User: The target is the UPF0178 protein Curi_c11330.

Target sequence: MKILIDADGCPVVKIAIEVAKEYRVEVLVVKNYSHEIEDTYATIITVDNSSDSADYYIVNKAGKGDIVVTQDYGLCGMALAKGAICINQNGLIISDKNIEELLSRRHINREIRRKEGKYTKFKKRSNDDNVKFRNKFRALVEELH

Starting minibinder: LEEEFREAIRLLRRVLARGIDRAAVRLFMQLFRAYTNARPGDDAFILRRYRAFARRADEILSQ

In silico complex, binder last:
Amino acid sequence: MKILIDADGCPVVKIAIEVAKEYRVEVLVVKNYSHEIEDTYATIITVDNSSDSADYYIVNKAGKGDIVVTQDYGLCGMALAKGAICINQNGLIISDKNIEELLSRRHINREIRRKEGKYTKFKKRSNDDNVKFRNKFRALVEELH
Amino acid sequence: LEEEFREAIRLLRRVLARGIDRAAVRLFMQLFRAYTNARPGDDAFILRRYRAFARRADEILSQ
């Protein structure tokens, strides 16, 4: 089992590494360019700047029993086809049980963008959000390791 | 158009069972992003993305 983190725009990279280390699970952090991510436990994978480089790397490495941390449901759909399970930054587990519904929501990103424009396009991530992710992710890792 | 997107998901599963093709990954992600970010009038654009992905998928699956 290993953990693959889609690090671009991911607010939970350090939390995911901490949990992986706690269970002695291999974790690969996949980043594109300007992120400075350093860690003595995680393996840092830097991919080129093309928009599909991280997606391609993660789909290629993902396998049965692996966990992918990402907020991109399209990547989730591909990782699940490789036998992995996905979790997003808020602790939502994405599996065969819910992926088709998540992928088929035609309007969801347009609705989110409209609401964000209304609220100045930022939503501050709270410590409660981090606790929720940590608890969900720890439970998932414990179940699968 | 929903039917086409569901077919793309089925094709993706079959394609990934054959191996990882970078163009197929890119084309599926372009289709997915077009579909989930859709605005009124985008149907032709989404359908073109679907056809591009489906063409690459058919090439892979005809091996």
């Amino acid at each position: 089992m290993k953990i693959l983190i889609d690090a671009d725009g991911c607010p939970v990279v350090k939390i995911a590494i901490e949990v992986a280390k706690e269970y002695r699970v291999e974790v690969l952090v996949v980043k594109n360019y300007s992120h400075e991510i350093e860690d003595t436990y995680a393996t840092i994978i830097t991919v080129d700047n093309s928009s599909d480089s991280a997606d391609y790397y993660i789909v290629n490495k993902a396998g049965k029993g692996d966990i992918v941390v990402t907020q991109d449901y399209g990547l989730c759909g591909m990782a699940l086809a490789k036998g992995a399970i996905c979790i997003n930054q808020n602790g939502l587990i994405i599996s065969d049980k819910n992926i088709e519904e998540l992928l088929s929501r035609r309007h969801i990103n347009r609705e989110i963008r409209r609401k964000e424009g209304k609220y100045t396009k930022f939503k501050k991530r709270s410590n409660d959000d981090n606790v929720k992710f940590r608890n969900k992710f720890r439970a998932l890792v414990e179940e699968l390791h | 158009l929903e039917e086409e997107f569901r077919e793309a998901i089925r094709l993706l599963r079959r394609v990934l069972a054959r191996g990882i093709d970078r163009a197929a990954v890119r084309l599926f992600m372009q289709l997915f992003r077009a579909y989930t970010n859709a605005r009124p009038g985008d149907d032709a654009f989404i359908l073109r993305r679907y056809r591009a992905f489906a063409r690459r998928a058919d090439e892979i699956l005809s091996q």

Advisor: All structures and binding changes described here are computational predictions, not experimental observations.

User: With the starting binder as the template, what does Arg22Tyr do? Arg22, in helix 2, forms a salt bridge with target Asp52, hydrogen-bonds to Ser50 and Ser53, and lies against Tyr56.

Advisor: The mutant is predicted to bind more weakly. Its placement is uncertain, but losing the positive charge beside an acidic target loop is a plausible cause.

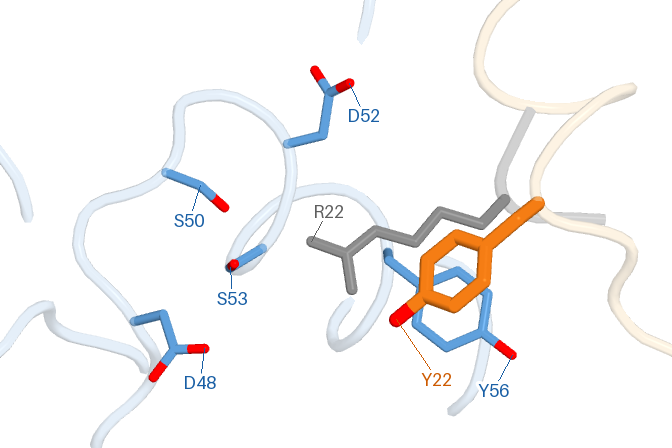
Arg22Tyr, with the old side chain gray, the new one orange, and target residues including Asp52, Ser53 and Tyr56 blue. Throughout, dashed lines are the polar contacts of just the one model drawn; the text counts only contacts that most of the models share.

User: And Met29Asn? This helix 2 methionine touches target Asp55, Gly74 and Met78.

Advisor: Predicted binding weakens. Asparagine hydrogen-bonds to target Asp55, which apparently cannot repay the lost nonpolar packing against Gly74 and Met78.

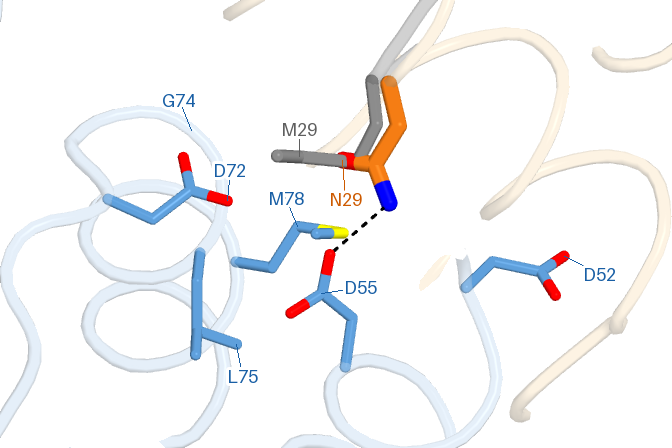
Met29Asn beside target Asp55, Gly74 and Met78.

User: What about Ile20Met/Arg33Trp? Loop residue Ile20 meets target Tyr56, Asn60 and Lys82, while Arg33 in helix 2 forms salt bridges with target Asp55 and Asp72.

Advisor: This mutant is predicted to bind far more weakly, with no reliable pose. Tryptophan cannot replace those salt bridges, though the two changes' effects cannot be separated.

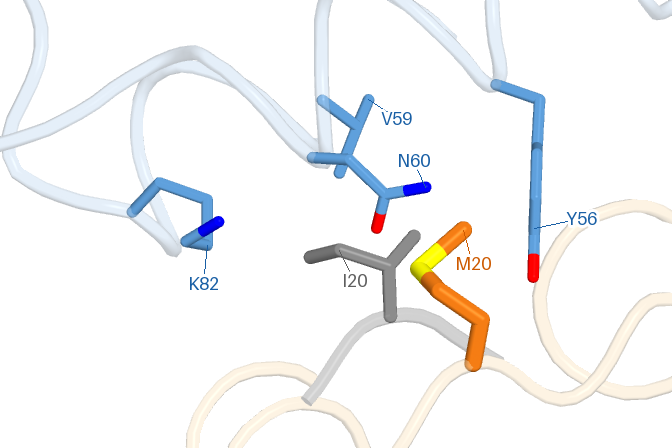
Ile20Met near target Tyr56, Val59, Asn60 and Lys82.

User: How does Leu16Asp/Asp43Leu fare? Leu16 in helix 1 rests on target Met78 and Ala81, and Asp43 in helix 3 pairs with target Arg106.

Advisor: Much weaker binding is predicted, and the arrangement is uncertain. One change puts charge on a nonpolar patch and the other removes a salt bridge; either or both could be responsible.

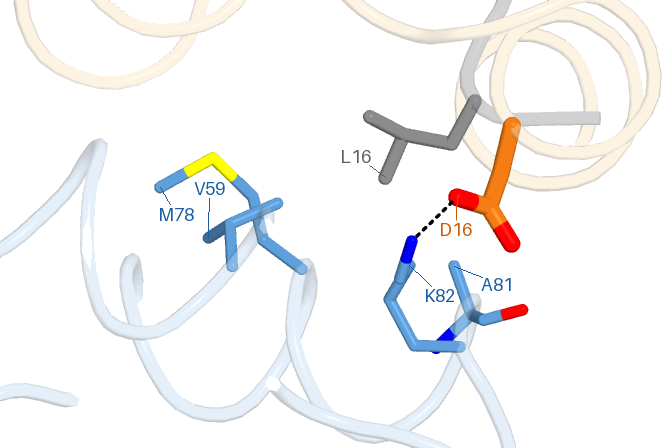
Leu16Asp near target Val59, Met78 and Ala81.

User: Asn37 in helix 2 only grazes target Asn109 and Arg113. What does Asn37Leu do?

Advisor: Predicted binding stays about the same. Leucine finds no lasting partner, suggesting this position lies outside the main interface.

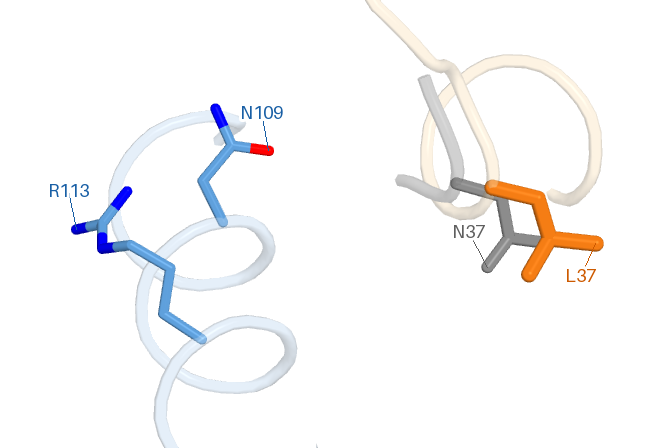
Asn37Leu with target Asn109 and Arg113.

User: And Leu12Ser, in helix 1, where leucine touches target Met78?

Advisor: The mutant is expected to bind about as tightly as the template. Serine loses that contact, while binder Arg13 and Leu16 reach target Ala81 and Val59 respectively, perhaps compensating.

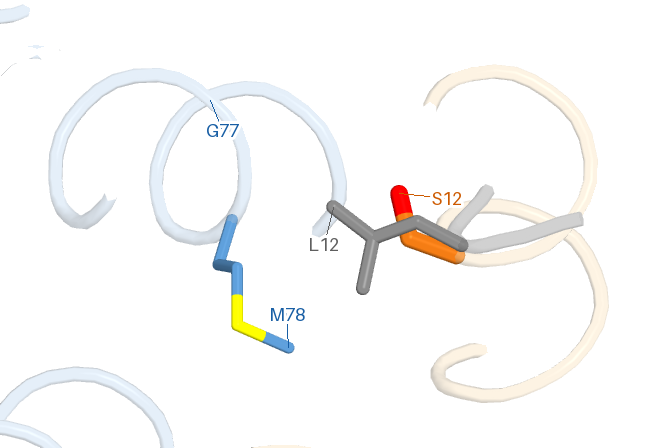
Leu12Ser beside target Gly77 and Met78.

User: Tyr35 in helix 2 leans on target Ser104 and Arg106. What happens with Tyr35Asp?

Advisor: Computed binding is essentially unchanged. Aspartate makes no steady contact, and binder Arg33 gains a hydrogen bond to the backbone of target Ser51. The ring seems dispensable in this setting.

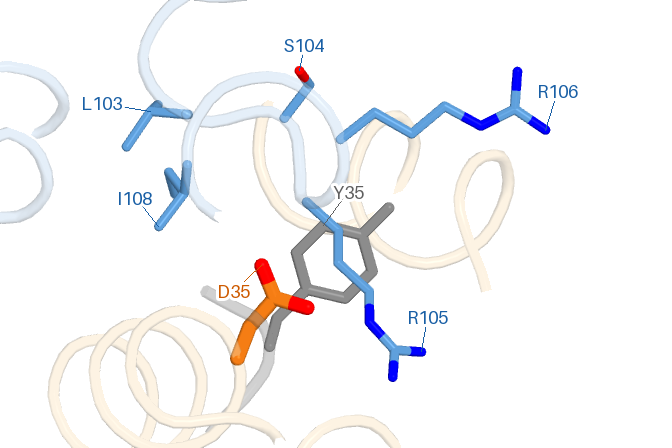
Tyr35Asp near target Leu103, Ser104 and Arg106.

User: What about Ile20Val, in the loop facing target Tyr56, Asn60 and Lys82?

Advisor: It is predicted to bind far more tightly and becomes the template. Valine keeps those contacts, and both it and binder Leu16 now touch target Val59. A slightly smaller branched side chain may let the loop settle closer.

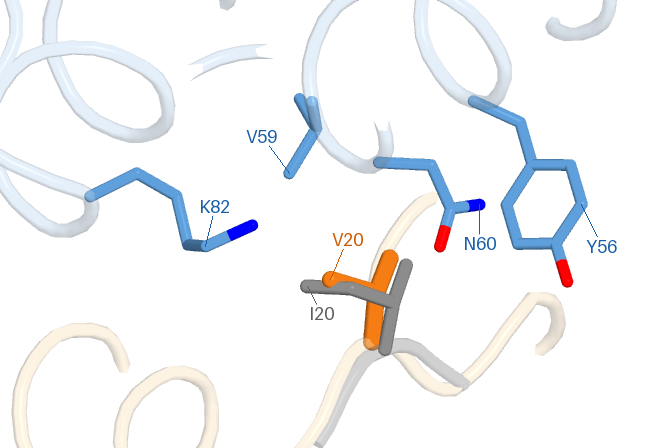
Ile20Val among target Tyr56, Val59, Asn60 and Lys82.

User: In this template, Phe28 in helix 2 covers target Gly74 and Met78. How does Phe28Ser compare?

Advisor: Predicted binding is far weaker. Serine only brushes target Met78, and binder Phe32 loses target Tyr73 and Leu103. The ring probably fills space over the glycine and supports neighboring packing.

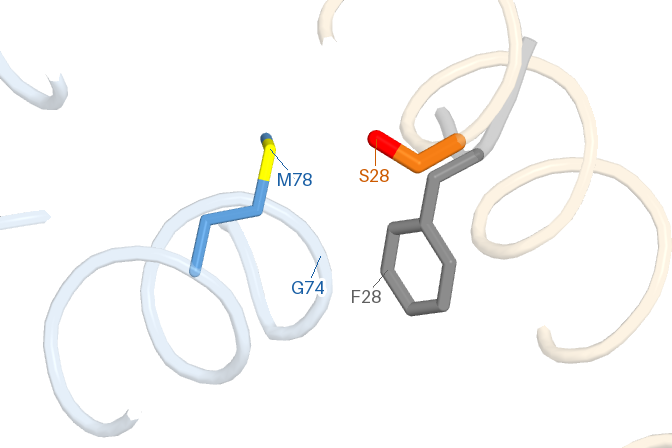
Phe28Ser facing target Gly74 and Met78.

User: And Met29Phe, where methionine meets target Asp55, Gly74 and Met78?

Advisor: The mutant is modelled as binding much more weakly. Phenylalanine keeps those partners and adds Leu75, but binder Arg26 and Phe28 lose target Asp52 and Gly74 respectively. Together with Met29Asn, this suggests the site needs a side chain both nonpolar and flexible.

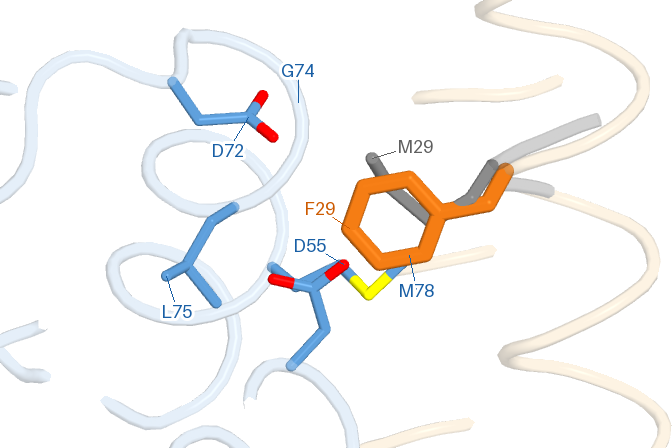
Met29Phe against target Asp55, Gly74, Leu75 and Met78.

User: Arg13 in helix 1 forms a salt bridge with target Asp96. What does Arg13Met do?

Advisor: It weakens predicted binding. Methionine rests against target Ala81, a small contact that probably offers less than the charge pair.

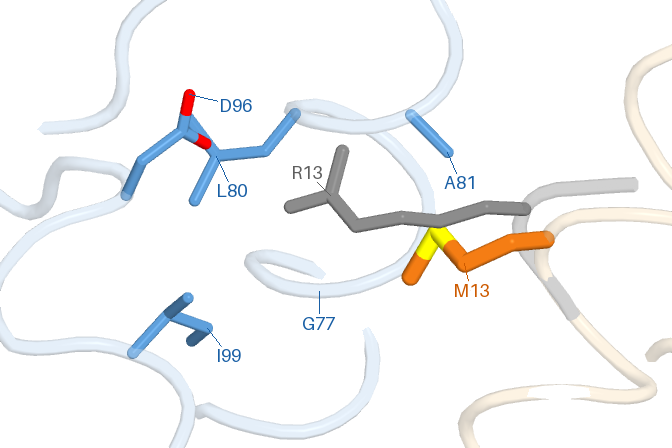
Arg13Met near target Ala81 and Asp96.

User: What about Leu12His, at the contact with target Met78?

Advisor: Little difference in binding is predicted. Histidine still touches Met78. Elsewhere, binder Arg6 gains a salt bridge with target Glu100 while binder Leu16 leaves target Val59, among shifts that may cancel out.

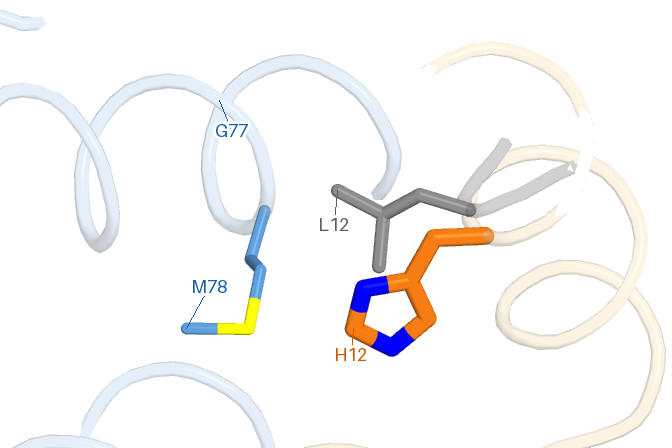
Leu12His beside target Gly77 and Met78.

User: And Tyr35Glu, replacing the ring against target Ser104 and Arg106?

Advisor: This mutant is predicted to bind more weakly. Glutamate has no stable partner, and the salt bridge between binder Asp43 and target Arg106 disappears. Since aspartate is tolerated in the starting template, such indirect losses may matter more than negative charge itself.

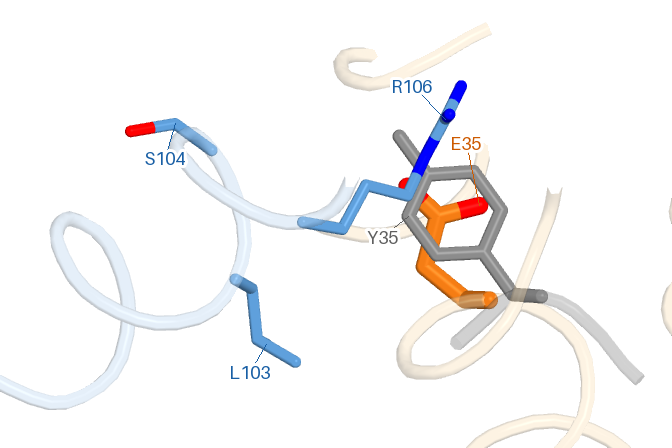
Tyr35Glu near target Leu103, Ser104 and Arg106.

User: How does Leu12Ile/Phe32Met fare? Leu12 touches target Met78, and Phe32 in helix 2 contacts target Tyr73, Gly74 and Leu103.

Advisor: The pair is predicted to bind more tightly, so both changes join Val20 in the template. Ile12 retains target Met78, while Met32 keeps target Gly74 and Leu103 but gives up Tyr73. Among other gains and losses, binder Met29 reaches target Leu75. The nonpolar surfaces may fit better, but neither change can be credited alone.

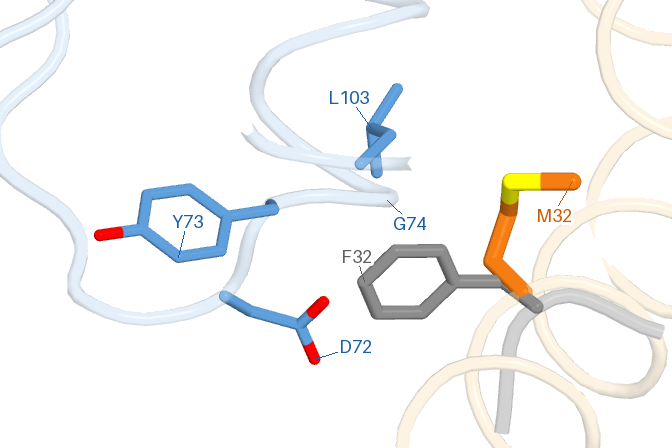
Phe32Met beside target Tyr73, Gly74 and Leu103.

User: Loop residue Arg39 has no persistent target contact. What about Arg39Asp?

Advisor: Predicted affinity hardly moves. Aspartate just skims target Arg110, probably too loosely for the opposite charges to help.

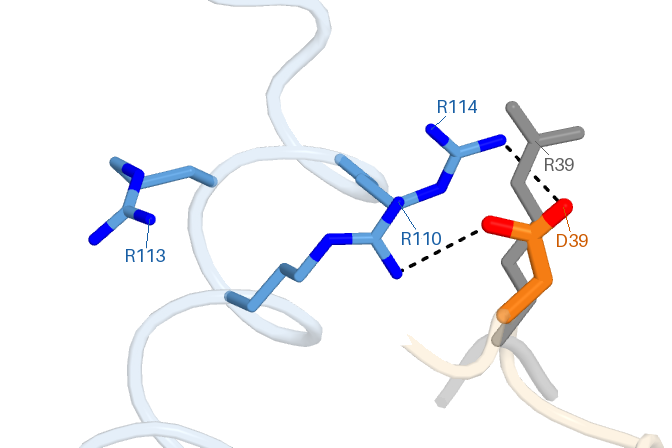
Arg39Asp near target Arg110, Arg113 and Arg114.

User: And Phe5Leu? This helix 1 phenylalanine sits against target Leu103 and Ser104.

Advisor: Tighter binding is predicted, making this mutant the template. Leucine keeps target Leu103, while binder Glu2 now meets target Ser104 and Arg105, hydrogen-bonding to the latter's backbone. The smaller side chain may let the helix end approach, outweighing binder Arg6's lost salt bridge with target Glu100.

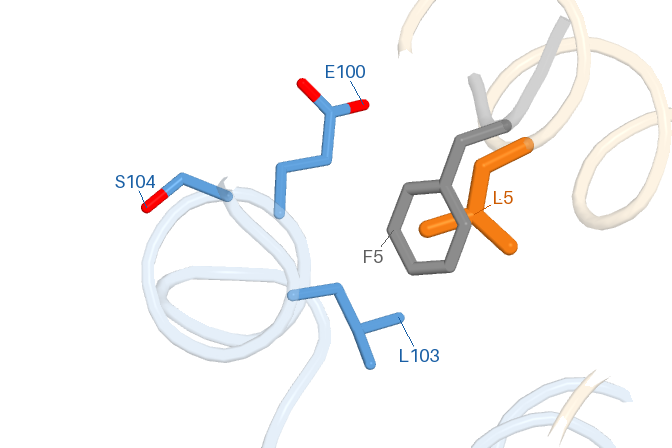
Phe5Leu near target Glu100, Leu103 and Ser104.

User: What does Arg22Lys do? Here Arg22 pairs with target Asp52, hydrogen-bonds to Ser53 and lies against Tyr56.

Advisor: The mutant is expected to bind more weakly. Lysine keeps only the Tyr56 contact. Charge alone seems insufficient: arginine's broad guanidinium tip can engage several partners in a way that neither lysine nor tyrosine appears to match.

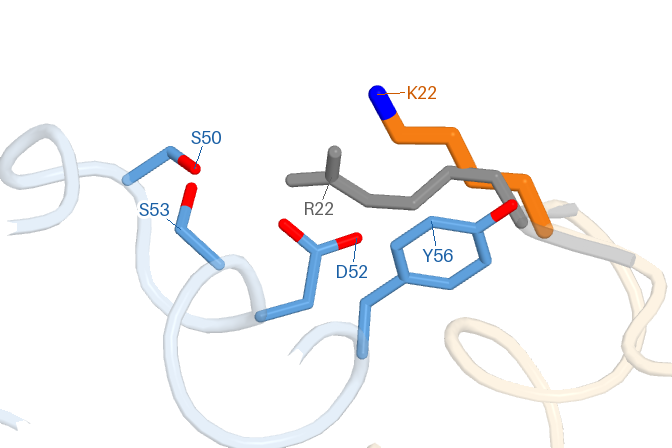
Arg22Lys beside target Asp52, Ser53 and Tyr56.

User: Which design ranks highest overall?

Advisor: The Phe5Leu/Leu12Ile/Ile20Val/Phe32Met mutant, which is predicted to bind far more tightly than the start, with a confidently modelled interface.

Its sequence: LEEELREAIRLIRRVLARGVDRAAVRLFMQLMRAYTNARPGDDAFILRRYRAFARRADEILSQ

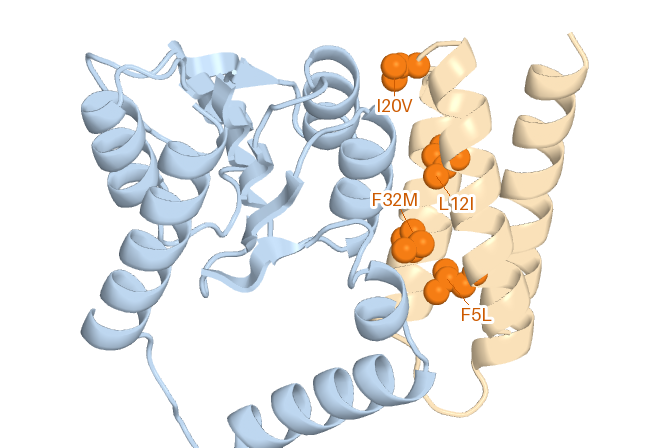
The whole complex, with the target pale blue, the binder pale orange, and side chains differing from the start as orange spheres.

User: What does this target want from a binder?

Advisor: The predictions favor a closely fitted nonpolar center bordered by arginines. Binder Leu16, Val25, Phe28 and Met29 surround target Met78, with a large ring favored over serine at 28 and flexible methionine preferred at 29. Modest size suits the flanks: valine at 20 against target Tyr56 and Val59, and leucine at 5 against target Leu103. Binder Ile12 and Met32 are favored as a pair.

Around that center, binder Arg22 pairs with target Asp52, and binder Arg13 with target Asp96. Binder Arg33 bridges target Asp55 and Asp72, although its contribution, like that of binder Leu16, is never isolated. Binder positions 12, 37 and 39 look tolerant, while 35 gives mixed results.

The predictions argue against small polar residues at 28 or 29, a rigid ring at 29, glutamate at 35, and replacing the arginines at 13 and 22, even with lysine at 22.